Designing a minibinder against a VOC domain-containing protein

The target is a VOC domain-containing protein from Enterobacterales: MFSYVMLGTNDLSTAIRFYDPLMELLGHPQAGRNEEGASWGTFCDNHTTGLCIGRPFNRQRAGIGNGTMVALNARSFEHIQQLHALALNLGGTDEGVPDHRPQYGQGFHSAYVRDPDGNKVAFVYYAGEG

The starting minibinder is: SPVMVRLLVRNKEGKEFYLFMQAPSRDEAEEEAKSLAEKQGVTLLDYRPLKEGEKMSDFVDSN

Folding the sequences together gives this model.
């Protein structure tokens, strides 16, 4: 579905310290990195799946799109617990503890944080998916 | 320098699993691990820095 998702940052080094360990725990390889941004995931040919963090193209301050959230797939509820705890330790803000949330689907488990720039990120898992 | 620490914890149901955190140094790992376990409402059973060559993904359960 997505080629990549871009999130804005006002402090790239802080964003990298947050996302590098989380992406390693999620199993997403580092891809690109320079003074303007960083990316994780697969970027090859016409088969990309990635997350990018960068300074806004227009060189104005990064802001939060109200109602925007990026959800990342976890492999289990325990993996969600690991990701959420690590994210908070790395400077994230709690937006929803790991829990079963069946109102969003049978077997749906999720946790929510904001990254250091205030971008909302979810870790999600659907129990019973094979 | 910062180190990644693996914690072995137990929840109220008695289930044991790993958590991870970055500590400012090896010397601070114990205090930081105890603080994390308290904040997460779990019992800390053990902790150690990751060994050279280990990845957090080595300790993630697969379905």
């Amino acid at each position: 579905m997505f080629s990549y998702v871009m999130l804005g940052t006002n402090d790239l080094s802080t964003a990298i310290r947050f996302y590098d360990p989380l992406m390693e725990l999620l199993g997403h390889p580092q891809a690109g990195r320079n003074e303007e941004g960083a990316s994780w995931g697969t970027f090859c040919d016409n088969h990309t799946t990635g997350l990018c963090i960068g300074r806004p193209f227009n060189r104005q301050r990064a802001g939060i799109g109200n109602g925007t959230m990026v959800a990342l797939n976890a492999r289990s509820f325990e993996h969600i617990q690991q990701l959420h705890a690590l994210a908070l330790n790395l400077g994230g803000t709690d937006e929803g503890v790991p829990d079963h949330r069946p109102q969003y689907g049978q077997g749906f488990h999720s946790a929510y944080v904001r990254d250091p720039d205030g971008n909302k990120v979810a870790f999600v898992y659907y129990a019973g998916e094979g | 320098s910062p180190v990644m620490v693996r914690l072995l914890v137990r929840n109220k149901e008695g289930k044991e699993f790993y958590l991870f955190m970055q500590a400012p140094s090896r010397d601070e790992a114990e205090e930081e691990a105890k603080s994390l376990a308290e904040k997460q409402g779990v019992t800390l059973l053990d902790y150690r820095p990751l060994k050279e060559g280990e990845k957090m993904s080595d300790f993630v359960d697969s379905n």

Every structure and every verdict on binding here comes from prediction, not measurement.

What does F20W+Q22R+V60T do to the starting design? On the binder's second strand, Phe20 rests against target Leu25 and Gln82, while Gln22 meets Leu90 and forms a backbone hydrogen bond with Asn89; in a loop, Val60 touches target Arg75 and His79. The modelled interface is essentially unchanged, so the start remains the incumbent, the best design so far. Trp20 keeps only Leu25, Arg22 preserves glutamine's contacts, and Thr60 finds no lasting partner.

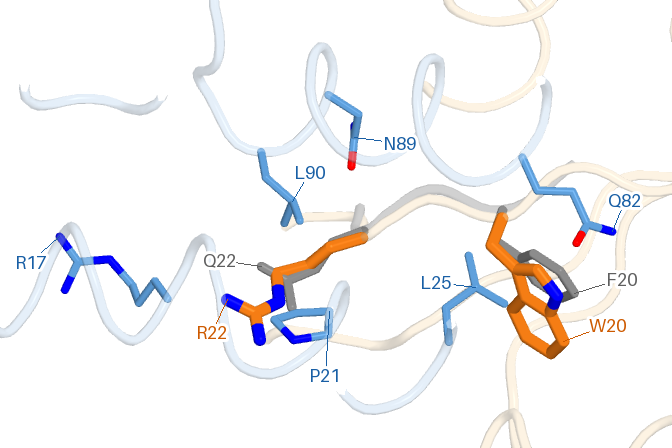
Q22R and F20W near target Arg17, Pro21, Leu25, Gln82, Asn89 and Leu90, with old side chains gray, new ones orange and target residues blue. Here and below, any dashes link polar atoms that lie close in one sampled model; the description keeps to bonds found in a majority of the models.

How does Y18H+Q22L+M56V compare? Binder Tyr18, on the second strand, makes a backbone hydrogen bond with target Gln82, Gln22 adjoins Asn89 and Leu90, and the loop's Met56 spans Pro21, Glu24, Leu25 and Leu86. The set is computed to be strongly unfavorable. His18 and Leu22 retain their predecessors' contacts, but Val56 loses Pro21 and Leu86, suggesting that it is too short for this largely nonpolar patch.

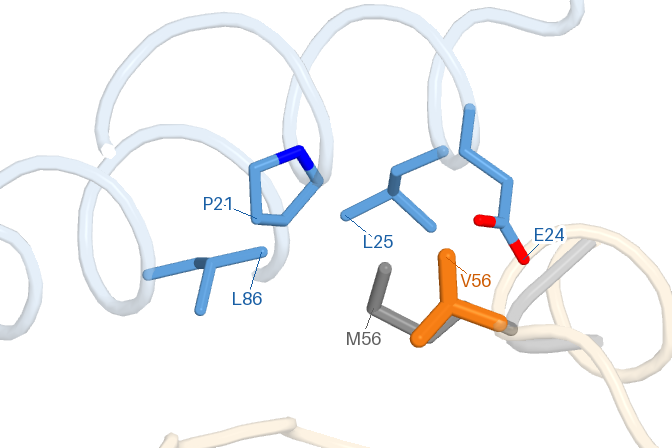
M56V beside target Pro21, Glu24, Leu25 and Leu86.

What about L36M alone, in the binder's first helix, where leucine only grazes target Ala85? The modelled interface improves, making this the incumbent. Met36 lies against both Ala85 and Asn89, probably because its unbranched, flexible chain reaches farther.

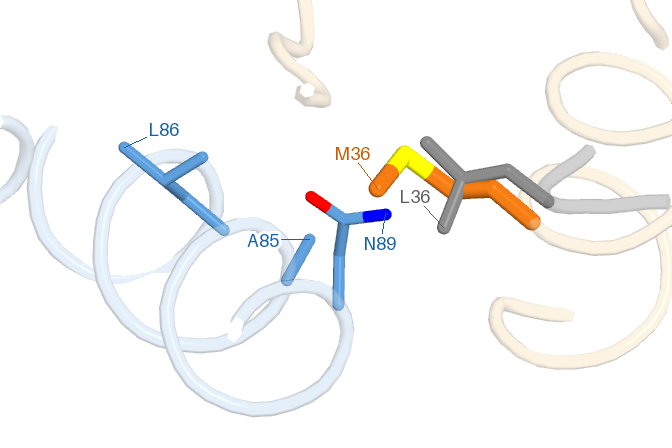
L36M with target Ala85, Leu86 and Asn89.

Next, what follows from M21L+Q22R+M56L? On the binder's second strand, Met21 touches target Asn89 and Gln22 meets Asn89 and Leu90; Met56 covers the patch around Leu25. This round is computed to be favorable, and all three substitutions are kept. Leu21 and Arg22 preserve the earlier contacts, and Leu56 gives up only Leu86, which binder Phe20 now reaches. Binder Lys15 gains contact with target Glu78, though Met36 leaves Asn89. No single substitution can claim the gain.

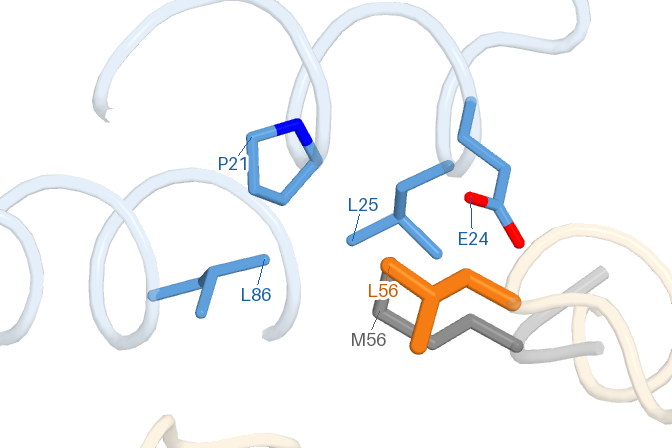
M56L among target Pro21, Glu24, Leu25 and Leu86.

How does the new incumbent respond to F17H+F20N+N63Y? The binder's second strand sets Phe17 against target Glu78 and Gln81 and Phe20 against Leu25 and Leu86, while the terminal Asn63 hydrogen-bonds to Tyr125. The modelled interface deteriorates sharply, and no reliable arrangement of the complex emerges. Putting polar asparagine between two leucines is a plausible cause, though the other substitutions may contribute.

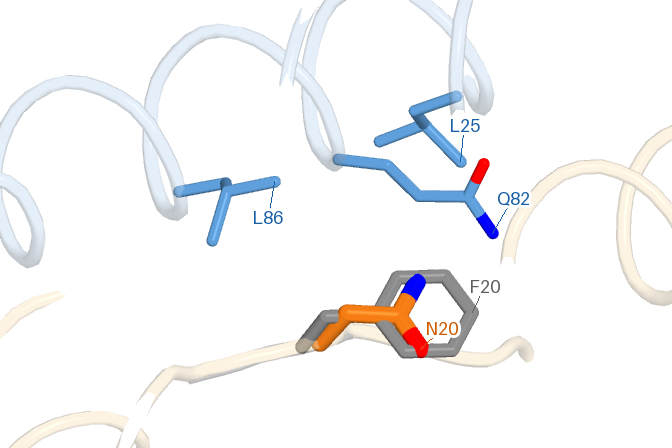
F20N with target Leu25, Gln82 and Leu86.

What happens with M4F+L19D+R22F? Met4, on the binder's first strand, touches target Pro21 and Leu86; on the second, Leu19 meets Gln82 and Arg22 meets Asn89 and Leu90. The combination is computed to be highly unfavorable, and the binder cannot be placed with confidence. The rings may crowd the interface, or aspartate, a poor strand former, may unsettle the binder.

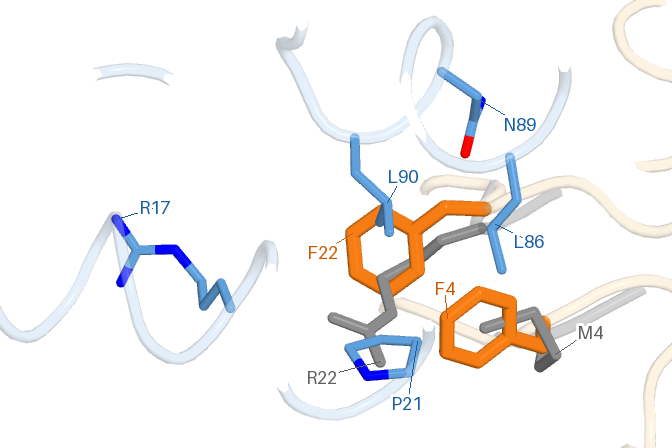
R22F and M4F, overlaid on the earlier design's pose, near target Arg17, Pro21, Leu86, Asn89 and Leu90.

Where does F17Y+Y18I+R22M lead? All lie on the binder's second strand: Phe17 faces target Glu78 and Gln81, Tyr18 bonds to Gln82, and Arg22 adjoins Asn89 and Leu90. The modelled interface deteriorates. These contacts all survive, and Met22 adds Pro21, but binder Lys15 loses its salt bridge to Glu78 and Met4 leaves Pro21. Those indirect losses may outweigh the addition.

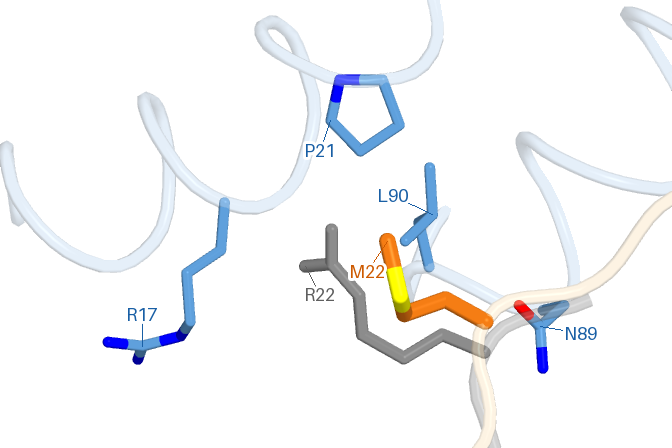
R22M near target Arg17, Pro21, Asn89 and Leu90.

What is the effect of S62D, near the end of the binder's final loop, where serine just brushes target Arg75? It is computed to be about neutral, and the incumbent stands. Asp62 does form a salt bridge with Arg75, but such a pair may gain little if water already serves both charges well.

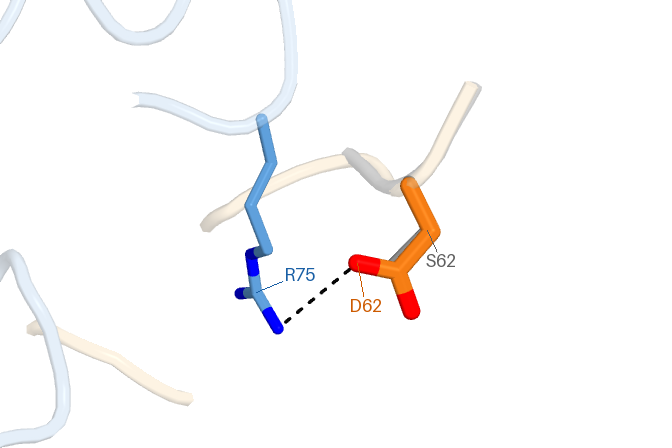
S62D next to target Arg75.

And Q40N+F59Y+D61N? Gln40, in the binder's first helix, rests on target Ala85; in the loop, Phe59 makes a backbone hydrogen bond with Gln82 and Asp61 scarcely reaches Arg75 and Ser76. The modelled interface improves, and the three carry forward. Asn40 largely withdraws and Tyr59 keeps the bond, while Asn61 hydrogen-bonds with Ser76, Gln82 and the Glu78 backbone and nestles against His79. Binder Ser57 also engages target Glu24. Removing a negative charge near Glu78 may let the loop settle, although D61N is not tested alone.

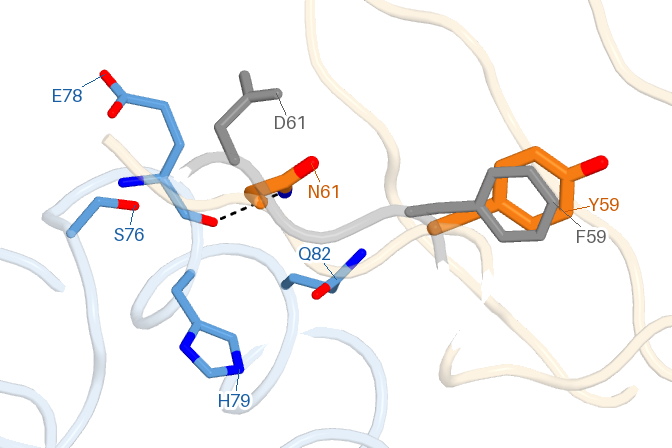
D61N and F59Y with target Ser76, Glu78, His79 and Gln82.

What becomes of this design under F17Y+F20D+S57E? The binder's strand residue Phe17 touches target Glu78 and Gln81, Phe20 touches Leu25, Gln82 and Leu86, and the loop's Ser57 bonds to Glu24. The round is computed to be very unfavorable, yielding no dependable model of the complex. Aspartate would put a charge among leucines and glutamate would face another acid, so either could be responsible.

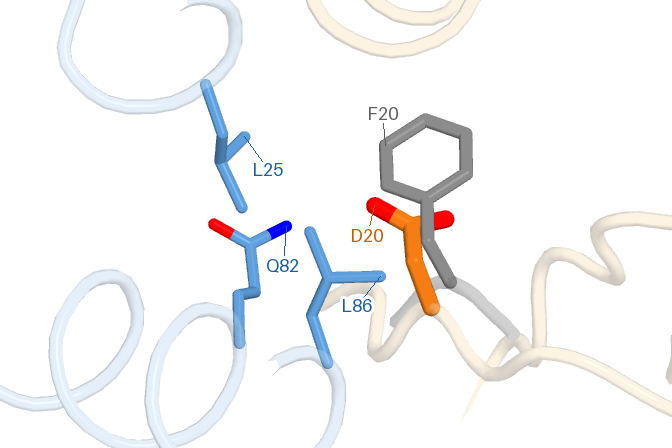
F20D with target Leu25, Gln82 and Leu86.

How does L21V+L56P+V60I fare? Binder Leu21, on the strand, touches target Asn89; in the loop, Leu56 covers Pro21, Glu24 and Leu25, and Val60 meets Leu25 and His79. The modelled interface deteriorates greatly. Val21 holds its contact and Ile60 adds Arg75, but Pro56 retains only Leu25. Proline has little reach and no backbone NH, which could explain the loss of packing and of the hydrogen bond to Glu24.

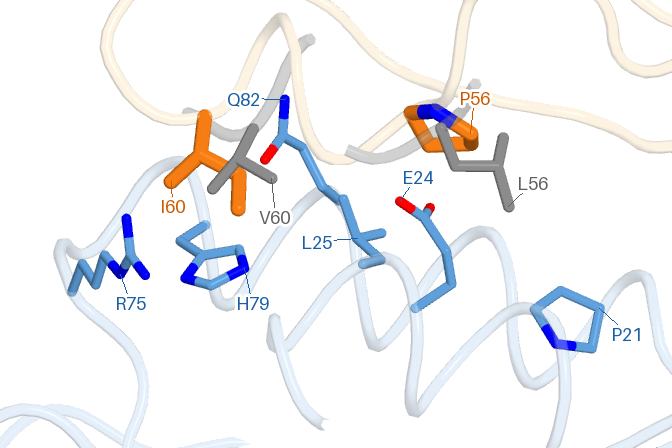
V60I and L56P near target Pro21, Glu24, Leu25, Arg75, His79 and Gln82.

What does F20M do by itself, replacing the strand's ring against target Leu25, Gln82 and Leu86? The modelled interface holds roughly level, and the incumbent stays. Met20 keeps Leu25 and Gln82 while losing Leu86, which suggests that nonpolar bulk matters more here than aromaticity.

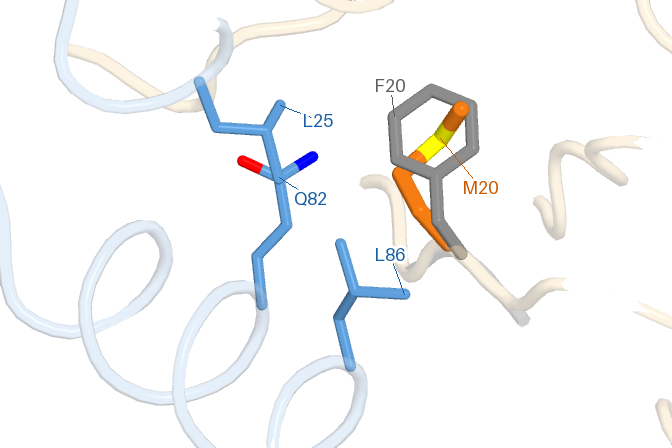
F20M beside target Leu25, Gln82 and Leu86.

What follows from K15E, on the binder's second strand, where lysine lies against target Glu78 in a salt bridge? It is computed to be unfavorable. Glu15 has no consistent contact with the target, probably because attraction has become repulsion.

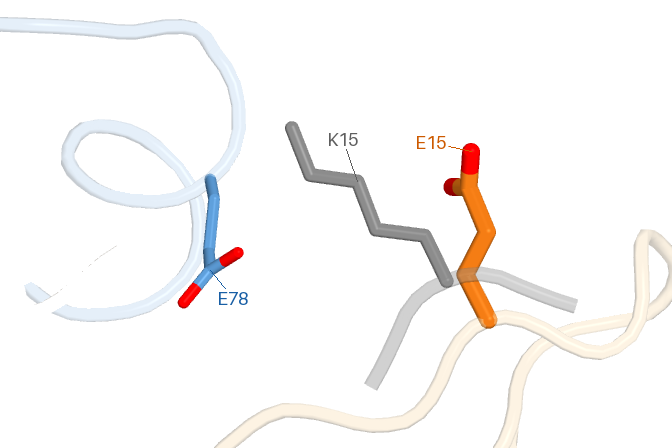
K15E and target Glu78.

How about F17Y+F20Y+N61S? The binder's strand holds Phe17 against target Glu78 and Gln81 and Phe20 against Leu25, Gln82 and Leu86, while the loop's Asn61 bonds to Ser76, Glu78 and Gln82. The modelled interface deteriorates markedly. Tyr17 gains a hydrogen bond to Gln81, but Tyr20 loses Leu86 and Ser61 merely skims Arg75. Serine seems too short to sustain asparagine's network, though the tyrosines may share the blame.

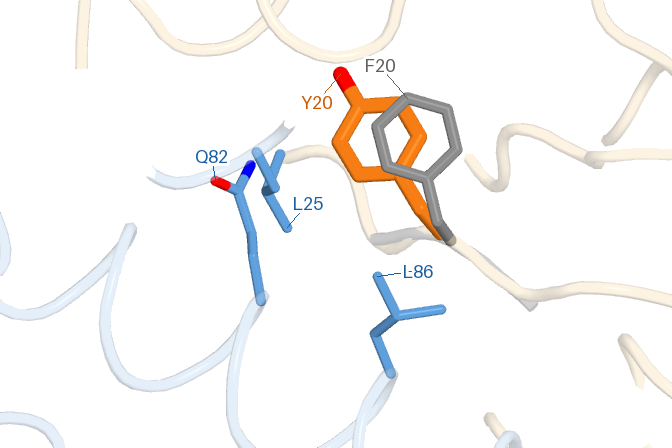
F20Y among target Leu25, Gln82 and Leu86.

What of K15R, which keeps the positive charge on the strand where binder Lys15 pairs with target Glu78? This substitution is computed to be unfavorable. Arg15 retains the salt bridge but not the close packing, and binder Ser57 rests less against target Glu24. Lysine's slimmer tip may fit better, so charge alone appears insufficient.

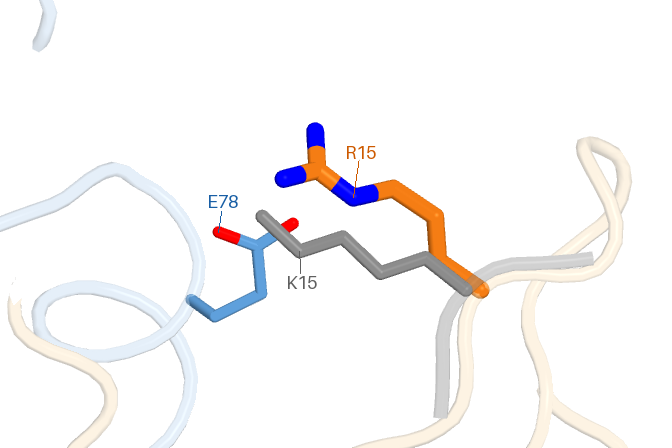
K15R and target Glu78.

What results from F17R+L19N+E32M? On the binder's strand, Phe17 contacts target Glu78 and Gln81, and Leu19 contacts Gln81 and Gln82; in the first helix, Glu32 hardly reaches Asn89. The modelled interface deteriorates severely. Binder Arg17 keeps both partners and Met32 remains marginal, but Asn19 only grazes Gln82 and Ala85, and binder Ser57 releases Glu24. Losing leucine's nonpolar surface may be part of the cost.

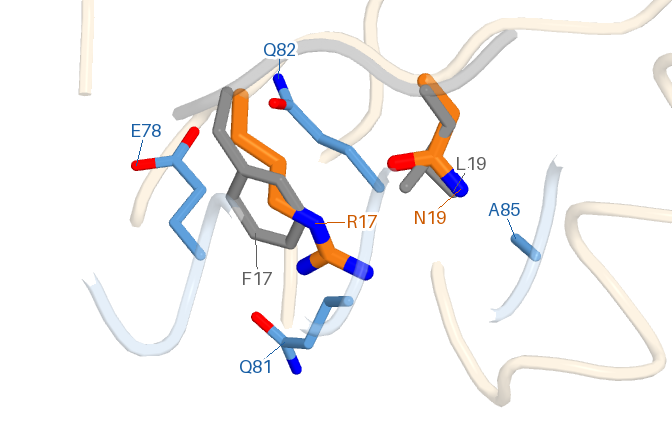
F17R and L19N near target Glu78, Gln81, Gln82 and Ala85.

What does F17R do alone, where the strand's phenylalanine covers target Glu78 and Gln81? It is computed to be unfavorable, though less so than with its previous companions. Binder Arg17 forms a salt bridge with Glu78 but loses Gln81, and Lys15 loses Glu78. The new ion pair seems simply to displace the old one while sacrificing the ring's packing.

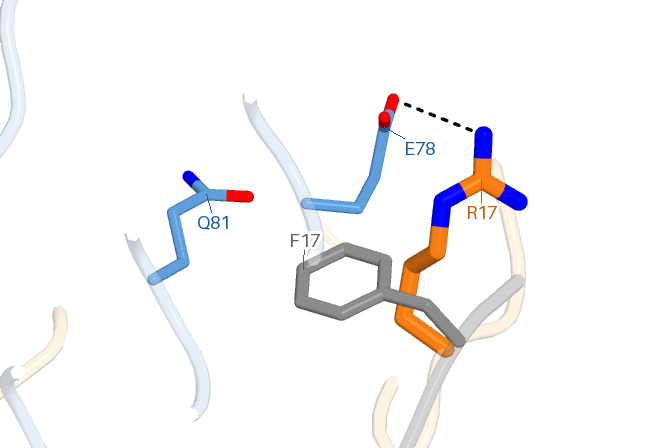
F17R with target Glu78 and Gln81.

The best design overall carries M21L+Q22R+L36M+Q40N+M56L+F59Y+D61N, and its confidently modelled interface is predicted to be far better than the start's: SPVMVRLLVRNKEGKEFYLFLRAPSRDEAEEEAKSMAEKNGVTLLDYRPLKEGEKLSDYVNSN

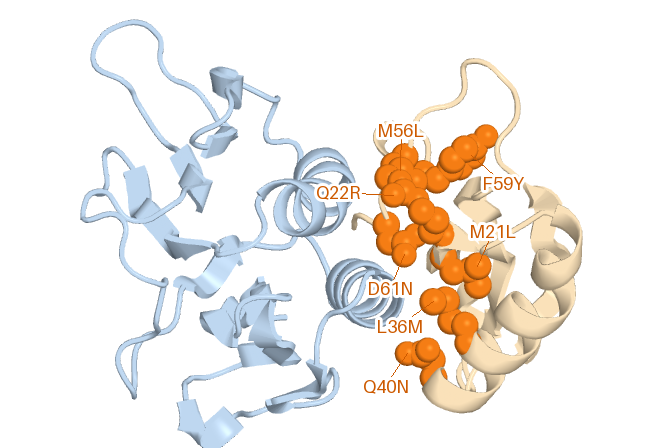
The final complex, with the target pale blue, the binder pale orange and side chains that differ from the start as orange spheres.

The predictions favor a binder that lays its second strand along the target helix running from Glu78 to Leu90, with backbone hydrogen bonds from positions 18 and 22 to target Gln82 and Asn89. On that strand they prefer lysine at 15 and phenylalanine at 17 for target Glu78 and Gln81, and a large nonpolar residue at 20, phenylalanine or methionine, toward Leu25. Leu19 is present in every improved design, and methionine at helix position 36 helps beside target Ala85. In the loop, the favored designs have leucine or methionine at 56 against target Pro21, Glu24 and Leu25, and the best has asparagine at 61 bonding with Ser76, Glu78 and Gln82.

The predictions argue against glutamate or arginine at binder position 15 and arginine at 17. With less certainty, since these changes come in combinations, they also discourage small polar or acidic residues at 19 and 20, valine or proline at 56, and serine at 61. Neither added salt bridge improves the modelled interface, so preserving close packing and the loop's hydrogen bonds looks the better priority.